The starting design is a 79-residue minibinder modelled against a bacterial muconolactone isomerase domain-containing protein.

Target sequence: MPDAEETMLLTVFLRHDQSNNLDAIQTRLKEADWWERFPPEGVEIVSWTVAMGFGQIVTLRLPPSRLNVVNVELERSAWGVFSTEIFPTYDFVPVREMIRERVRNGGK

Starting binder: SNEKLAREFARKFIEMAMAGDEKAIKDLLVKVVNNPNVSLRDVLKILLRGGSSDDPPLKKYAGKSLIYVEKLQIKKWLQ

The binder sits on its third and fourth helices. From helix 3, Arg41 forms a salt bridge with target Glu85, while Leu44 and Leu48 gather around target Pro88. Helix 4 runs from Leu66, against target Met8 and Pro88, past target Tyr90 to Trp77 and Leu78, which rest on the target helix bearing Val95. All structures and outcomes here are computed, not measured, with each effect judged by comparing predicted interfaces. Swaps always refer to the binder.

The first mutant, p.Arg41Ile + p.Leu48Ile, is expected to be a far weaker binder than the start, and has no reliable placement. Isoleucine cannot reproduce Arg41's salt bridge to target Glu85 or its hydrogen bond to the target Ile86 backbone. At position 48, branching nearer the backbone may fit poorly among target Leu67, Ile86, Phe87 and Pro88.

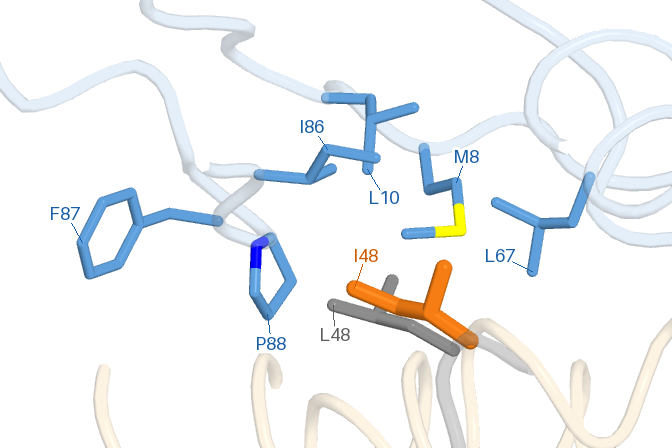
The p.Leu48Ile swap, old side chain gray and new orange, with target residues including Leu67, Ile86 and Pro88 in blue. Throughout, dashed lines are the polar contacts of just the one model drawn; the description keeps to bonds found in a majority of the models.

Mutant p.Arg41Lys + p.Glu70Asp is expected to hurt greatly. Both charges survive, yet the binding mode becomes uncertain. Shorter side chains may fail to reach target Glu85 from position 41 or target Tyr90 from position 70. The start remains the current lead.

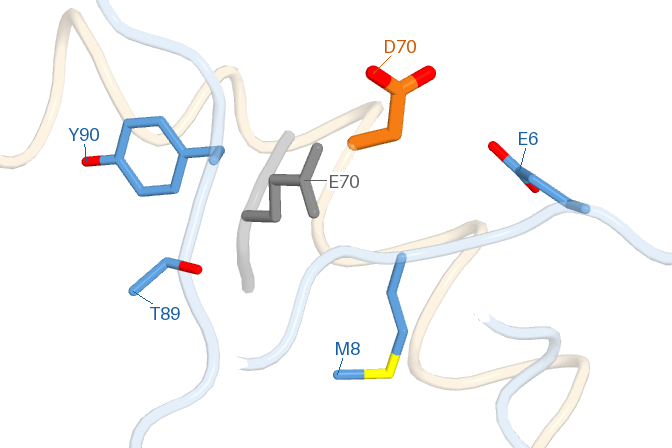
The p.Glu70Asp swap, overlaid on the earlier pose, near target Thr89 and Tyr90.

With p.Lys31Asp + p.Val32Ala, a stronger binder is expected. Neither helix 2 position touches the target consistently, before or after, and binder Leu48 loses contact with target Ile86 and Phe87, so the contacts do not explain the gain. This mutant becomes the current lead.

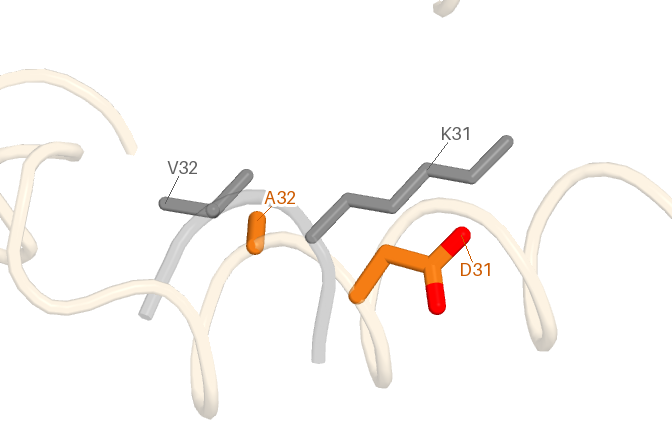
The p.Lys31Asp + p.Val32Ala swaps, old binder overlaid on the new pose, with no target residue near enough to draw.

Combining p.Leu66Val + p.Leu78Gln is expected to hurt badly, and no dependable pose emerges. Valine has less reach than leucine toward target Met8 and Pro88, while glutamine brings a polar amide to the nonpolar patch of target Val95 and Met98. Either could undermine hydrophobic packing.

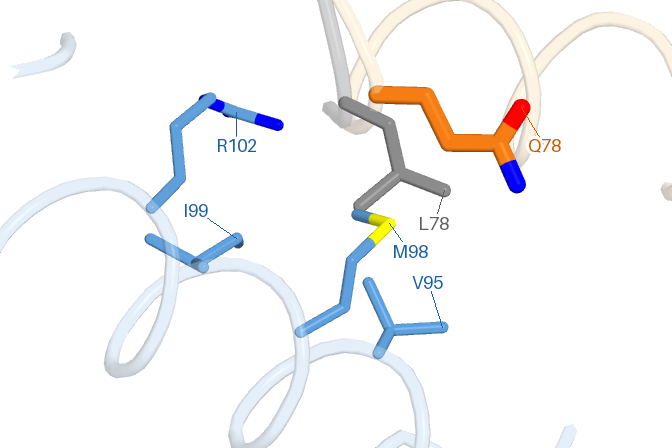
The p.Leu78Gln swap beside target Val95, Met98, Ile99 and Arg102.

A much weaker binder is expected from p.Leu66Ile + p.Trp77Glu, whose docking is unresolved. In the current lead, Trp77 hydrogen-bonds to target Tyr90 and covers target Phe92, Val95 and Ile99. A carboxylate probably suits that greasy surface poorly, though reshaping residue 66 may also cost.

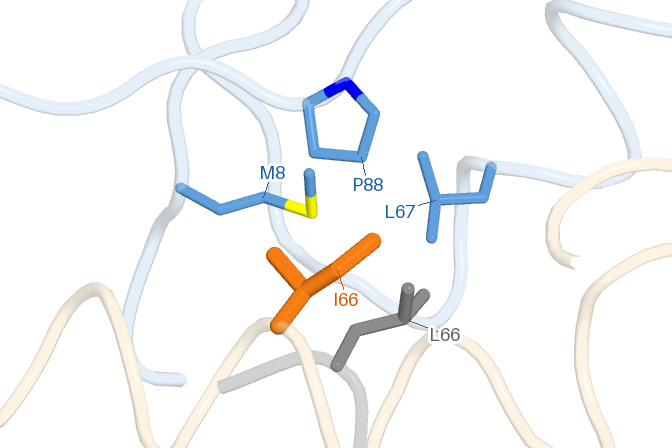
The p.Leu66Ile swap beside target Met8, Leu67 and Pro88.

Mutant p.Arg41Leu + p.Leu78Trp is expected to hurt severely. Leucine cannot pair with target Glu85, and tryptophan may be too bulky where Leu78 met target Val95 and Met98. Without a trustworthy pose, both explanations remain inferences.

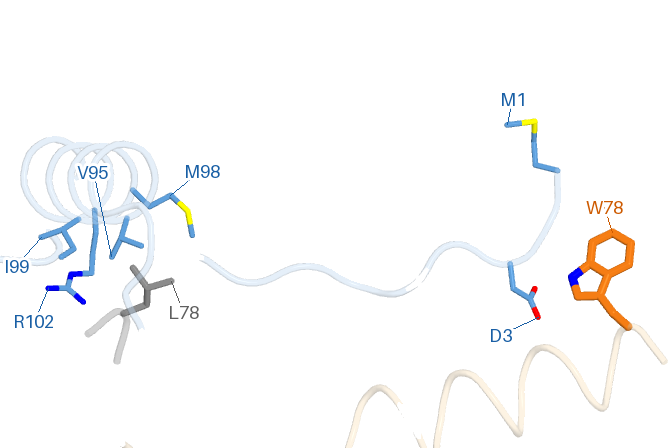
The p.Leu78Trp swap, overlaid on the earlier pose, near target Val95, Met98 and Arg102.

The pair p.Leu48Gly + p.Lys71Leu is expected to give a far weaker binder, with no settled position on the target. Glycine removes the side chain that lay against target Leu67 and Pro88 and may loosen helix 3. Leucine at 71 removes the charge that paired with target Glu6.

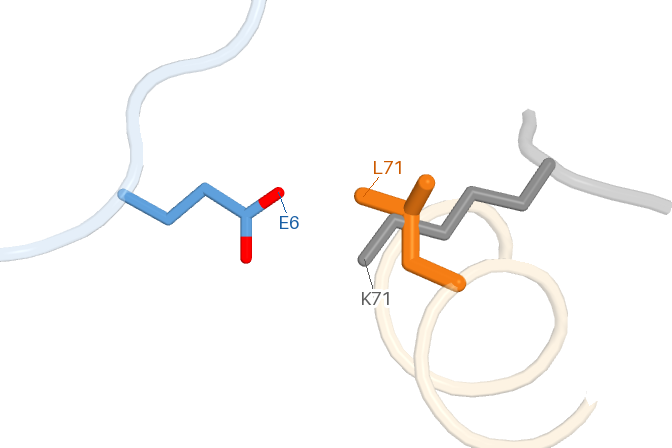
The p.Lys71Leu swap, overlaid on the earlier pose, near target Glu6.

Mutant p.Ser52Ala + p.Leu72Ala is expected to hurt greatly and cannot be placed reliably. In the current lead, Ser52 touches target Asn68 and Leu72 has no persistent target partner, so the contacts say little about why the loss is so large.

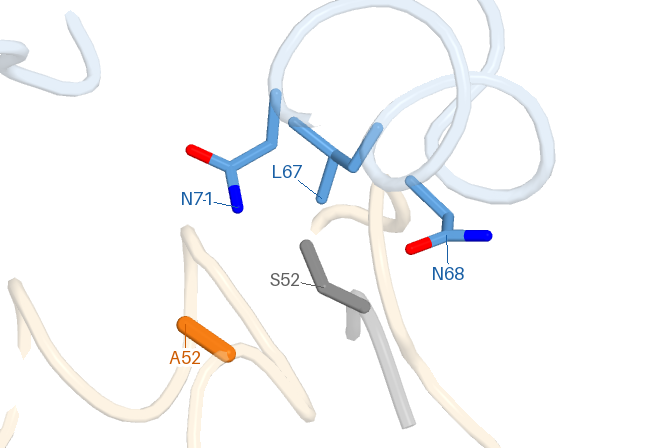
The p.Ser52Ala swap, overlaid on the earlier pose, near target Leu67, Asn68 and Asn71.

Mutant p.Ala10Gly + p.Ser52Ala is expected to help, and both swaps join the current lead. Ala52 keeps the contact with target Asn68, binder Lys59 gains a hydrogen bond to that same residue, and position 10 still makes no steady contact. Since Ala52 is tolerated here, the previous loss may trace to removing Leu72, perhaps through the binder's own fold. Neither new swap can claim this gain alone.

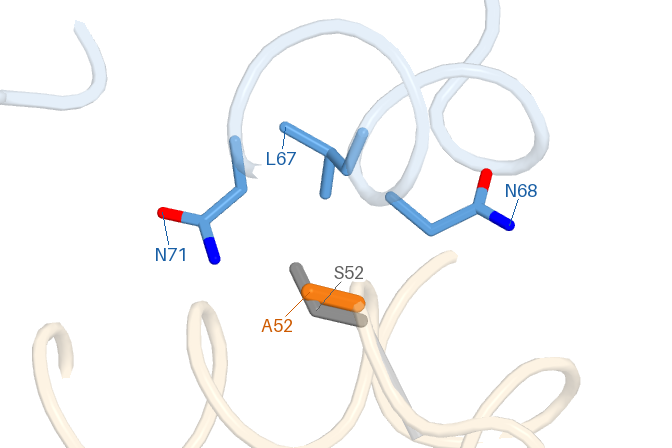
The p.Ser52Ala swap beside target Leu67, Asn68 and Asn71.

From p.Asp54Leu + p.Gln73Ser, a stronger binder is expected. Loop residue 54 only grazes target Asn68 in either form. Ser73 keeps the packing against target Tyr90 and restores a hydrogen bond that Gln73 made at the start but had since lost. A short hydroxyl side chain may suit this tyrosine, though its contribution is not isolated. Both swaps are carried forward.

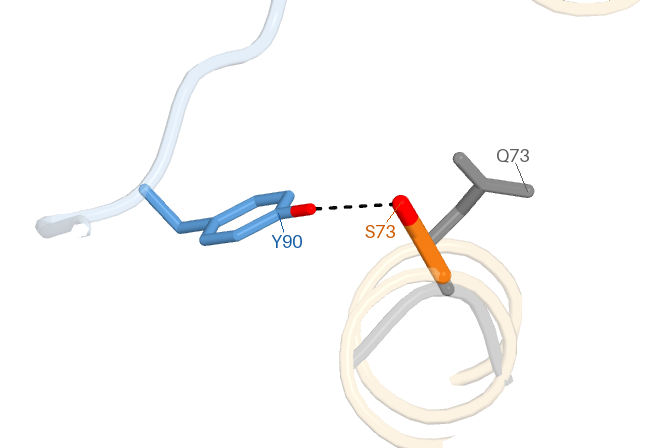
The p.Gln73Ser swap beside target Tyr90.

Together, p.Leu66Gly + p.Trp77Tyr are expected to hurt badly, leaving the pose uncertain. Glycine offers no side chain to target Met8 and Pro88. Tyrosine remains aromatic but may cover target Phe92, Val95 and Ile99 less fully than tryptophan.

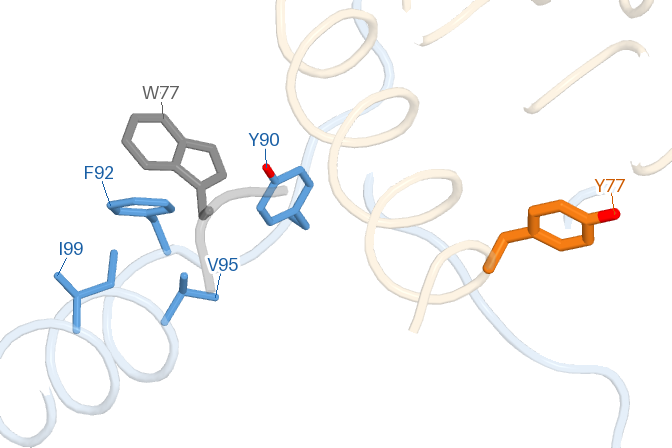
The p.Trp77Tyr swap, overlaid on the earlier pose, near target Tyr90, Phe92, Val95 and Ile99.

Mutant p.Leu66Arg + p.Ile74Val is expected to be a much weaker binder, again lacking a dependable placement. Arginine brings a long, charged side chain to the nonpolar site at target Met8 and Pro88, a likely mismatch. Valine trims the side chain that met target Tyr90 and Val95.

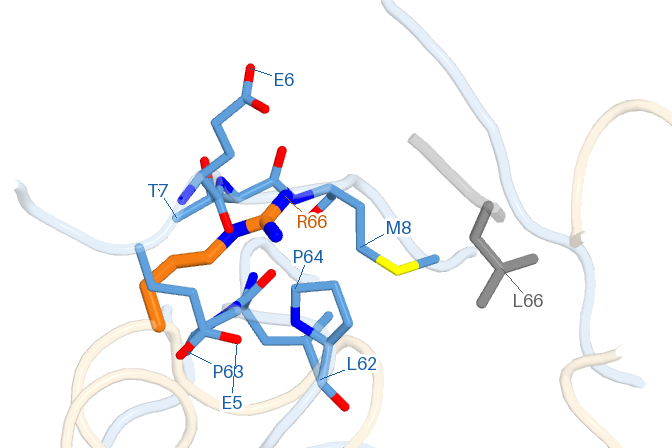
The p.Leu66Arg swap, overlaid on the earlier pose, near target Glu6, Met8 and Pro64.

The swaps p.Leu44Gly + p.Ala52Arg are expected to hurt. Gly44 scarcely reaches target Pro88, and binder Arg41 loses its hydrogen bond to the target Ile86 backbone. Arg52 spreads over target Leu67, Asn68 and Asn71, and binder Leu48 picks up target Leu10, Ile86 and Phe87, but this added packing apparently does not compensate.

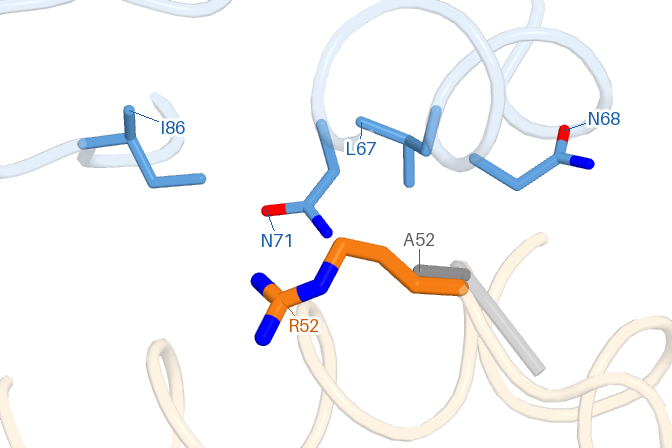
The p.Ala52Arg swap beside target Leu67, Asn68, Asn71 and Ile86.

A weaker binder is expected with p.Ile74Leu + p.Leu78Gly. Leu74 keeps target Tyr90 but loses target Val95. Gly78 also gives up that valine and only brushes target Met98 and Arg102, and the backbone hydrogen bonds from binder residues 78 and 79 to that arginine disappear. The binder's C-terminal end seems less well anchored.

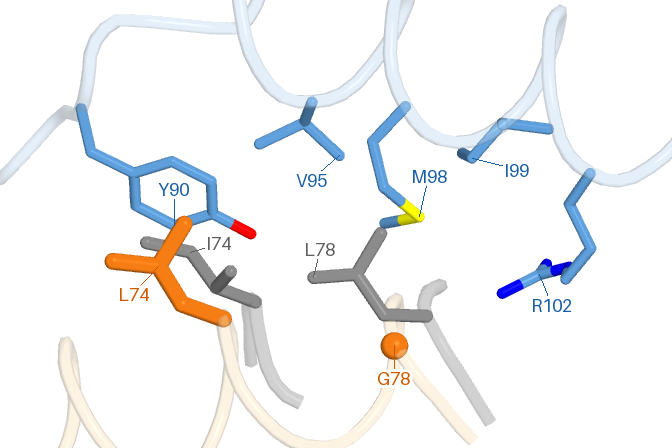
The p.Ile74Leu + p.Leu78Gly swaps near target Tyr90, Val95, Met98 and Arg102.

Mutant p.Leu54His + p.Leu66Ile is expected to hurt greatly. His54 still just skims target Asn68, and Ile66 still meets target Met8 and Pro88. Elsewhere, hydrogen bonds vanish between binder Arg41 and target Ile86, and between binder Lys59 and target Asn68. Isoleucine's branching may shift how the binder seats, although histidine could contribute.

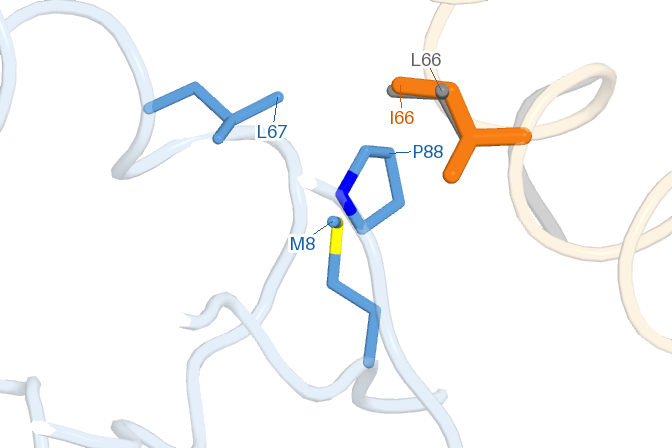
The p.Leu66Ile swap with target Met8, Leu67 and Pro88.

With p.Leu66Phe + p.Gln79Lys, the design is expected to be a far weaker binder. Phe66 adds target Leu67 to its partners, and Lys79 retains the backbone hydrogen bond to target Arg102. However, binder Arg41 loses its bond to target Ile86, binder Ile67 leaves target Pro64, and binder Ala52 trades target Asn68 for Asn71. The larger ring may push the interface out of register.

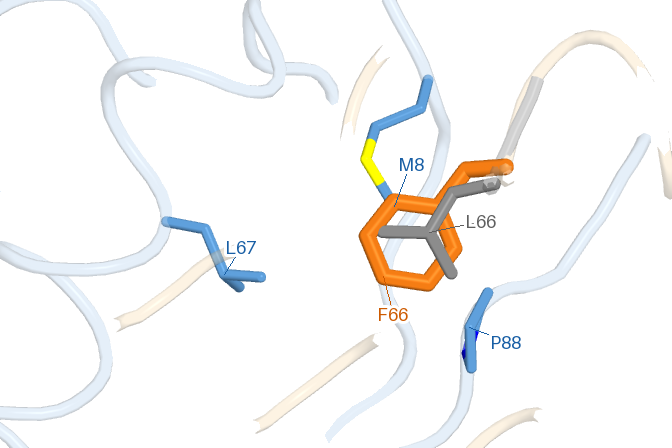
The p.Leu66Phe swap beside target Met8, Leu67 and Pro88.

The best design overall carries p.Ala10Gly + p.Lys31Asp + p.Val32Ala + p.Ser52Ala + p.Asp54Leu + p.Gln73Ser. It is expected to be a far stronger binder than the start, and its interface is predicted with confidence.

Final binder: SNEKLAREFGRKFIEMAMAGDEKAIKDLLVDAVNNPNVSLRDVLKILLRGGASLDPPLKKYAGKSLIYVEKLSIKKWLQ

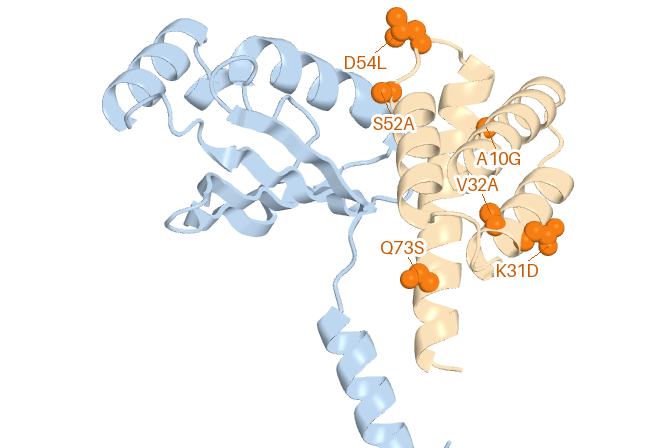
The final complex, target pale blue and binder pale orange, with side chains that differ from the start as orange spheres.

Against this target, the predictions favor two hydrophobic patches edged by polar contacts. Binder Leu44, Leu48 and Leu66 surround target Pro88, while binder Ile74, Trp77 and Leu78 cover the target surface from Tyr90 to Ile99. At the edges, the favored design pairs Arg41 with target Glu85, Lys71 with target Glu6, and Lys59 with target Ser65 and Asn68. Its Glu70 and Ser73 meet target Tyr90, a small Ala52 sits by target Asn68, and its terminal backbone bonds to target Arg102.

Because swaps come in pairs, single-position preferences are inferences. The most consistent is leucine at binder position 66, since every mutant with a smaller, larger, differently branched or charged residue there fares far worse. So does every mutant replacing Arg41, even with lysine. The predictions favor keeping these anchors, avoiding glycine or polar side chains in the hydrophobic patches, and seeking gains at the rim or away from the interface.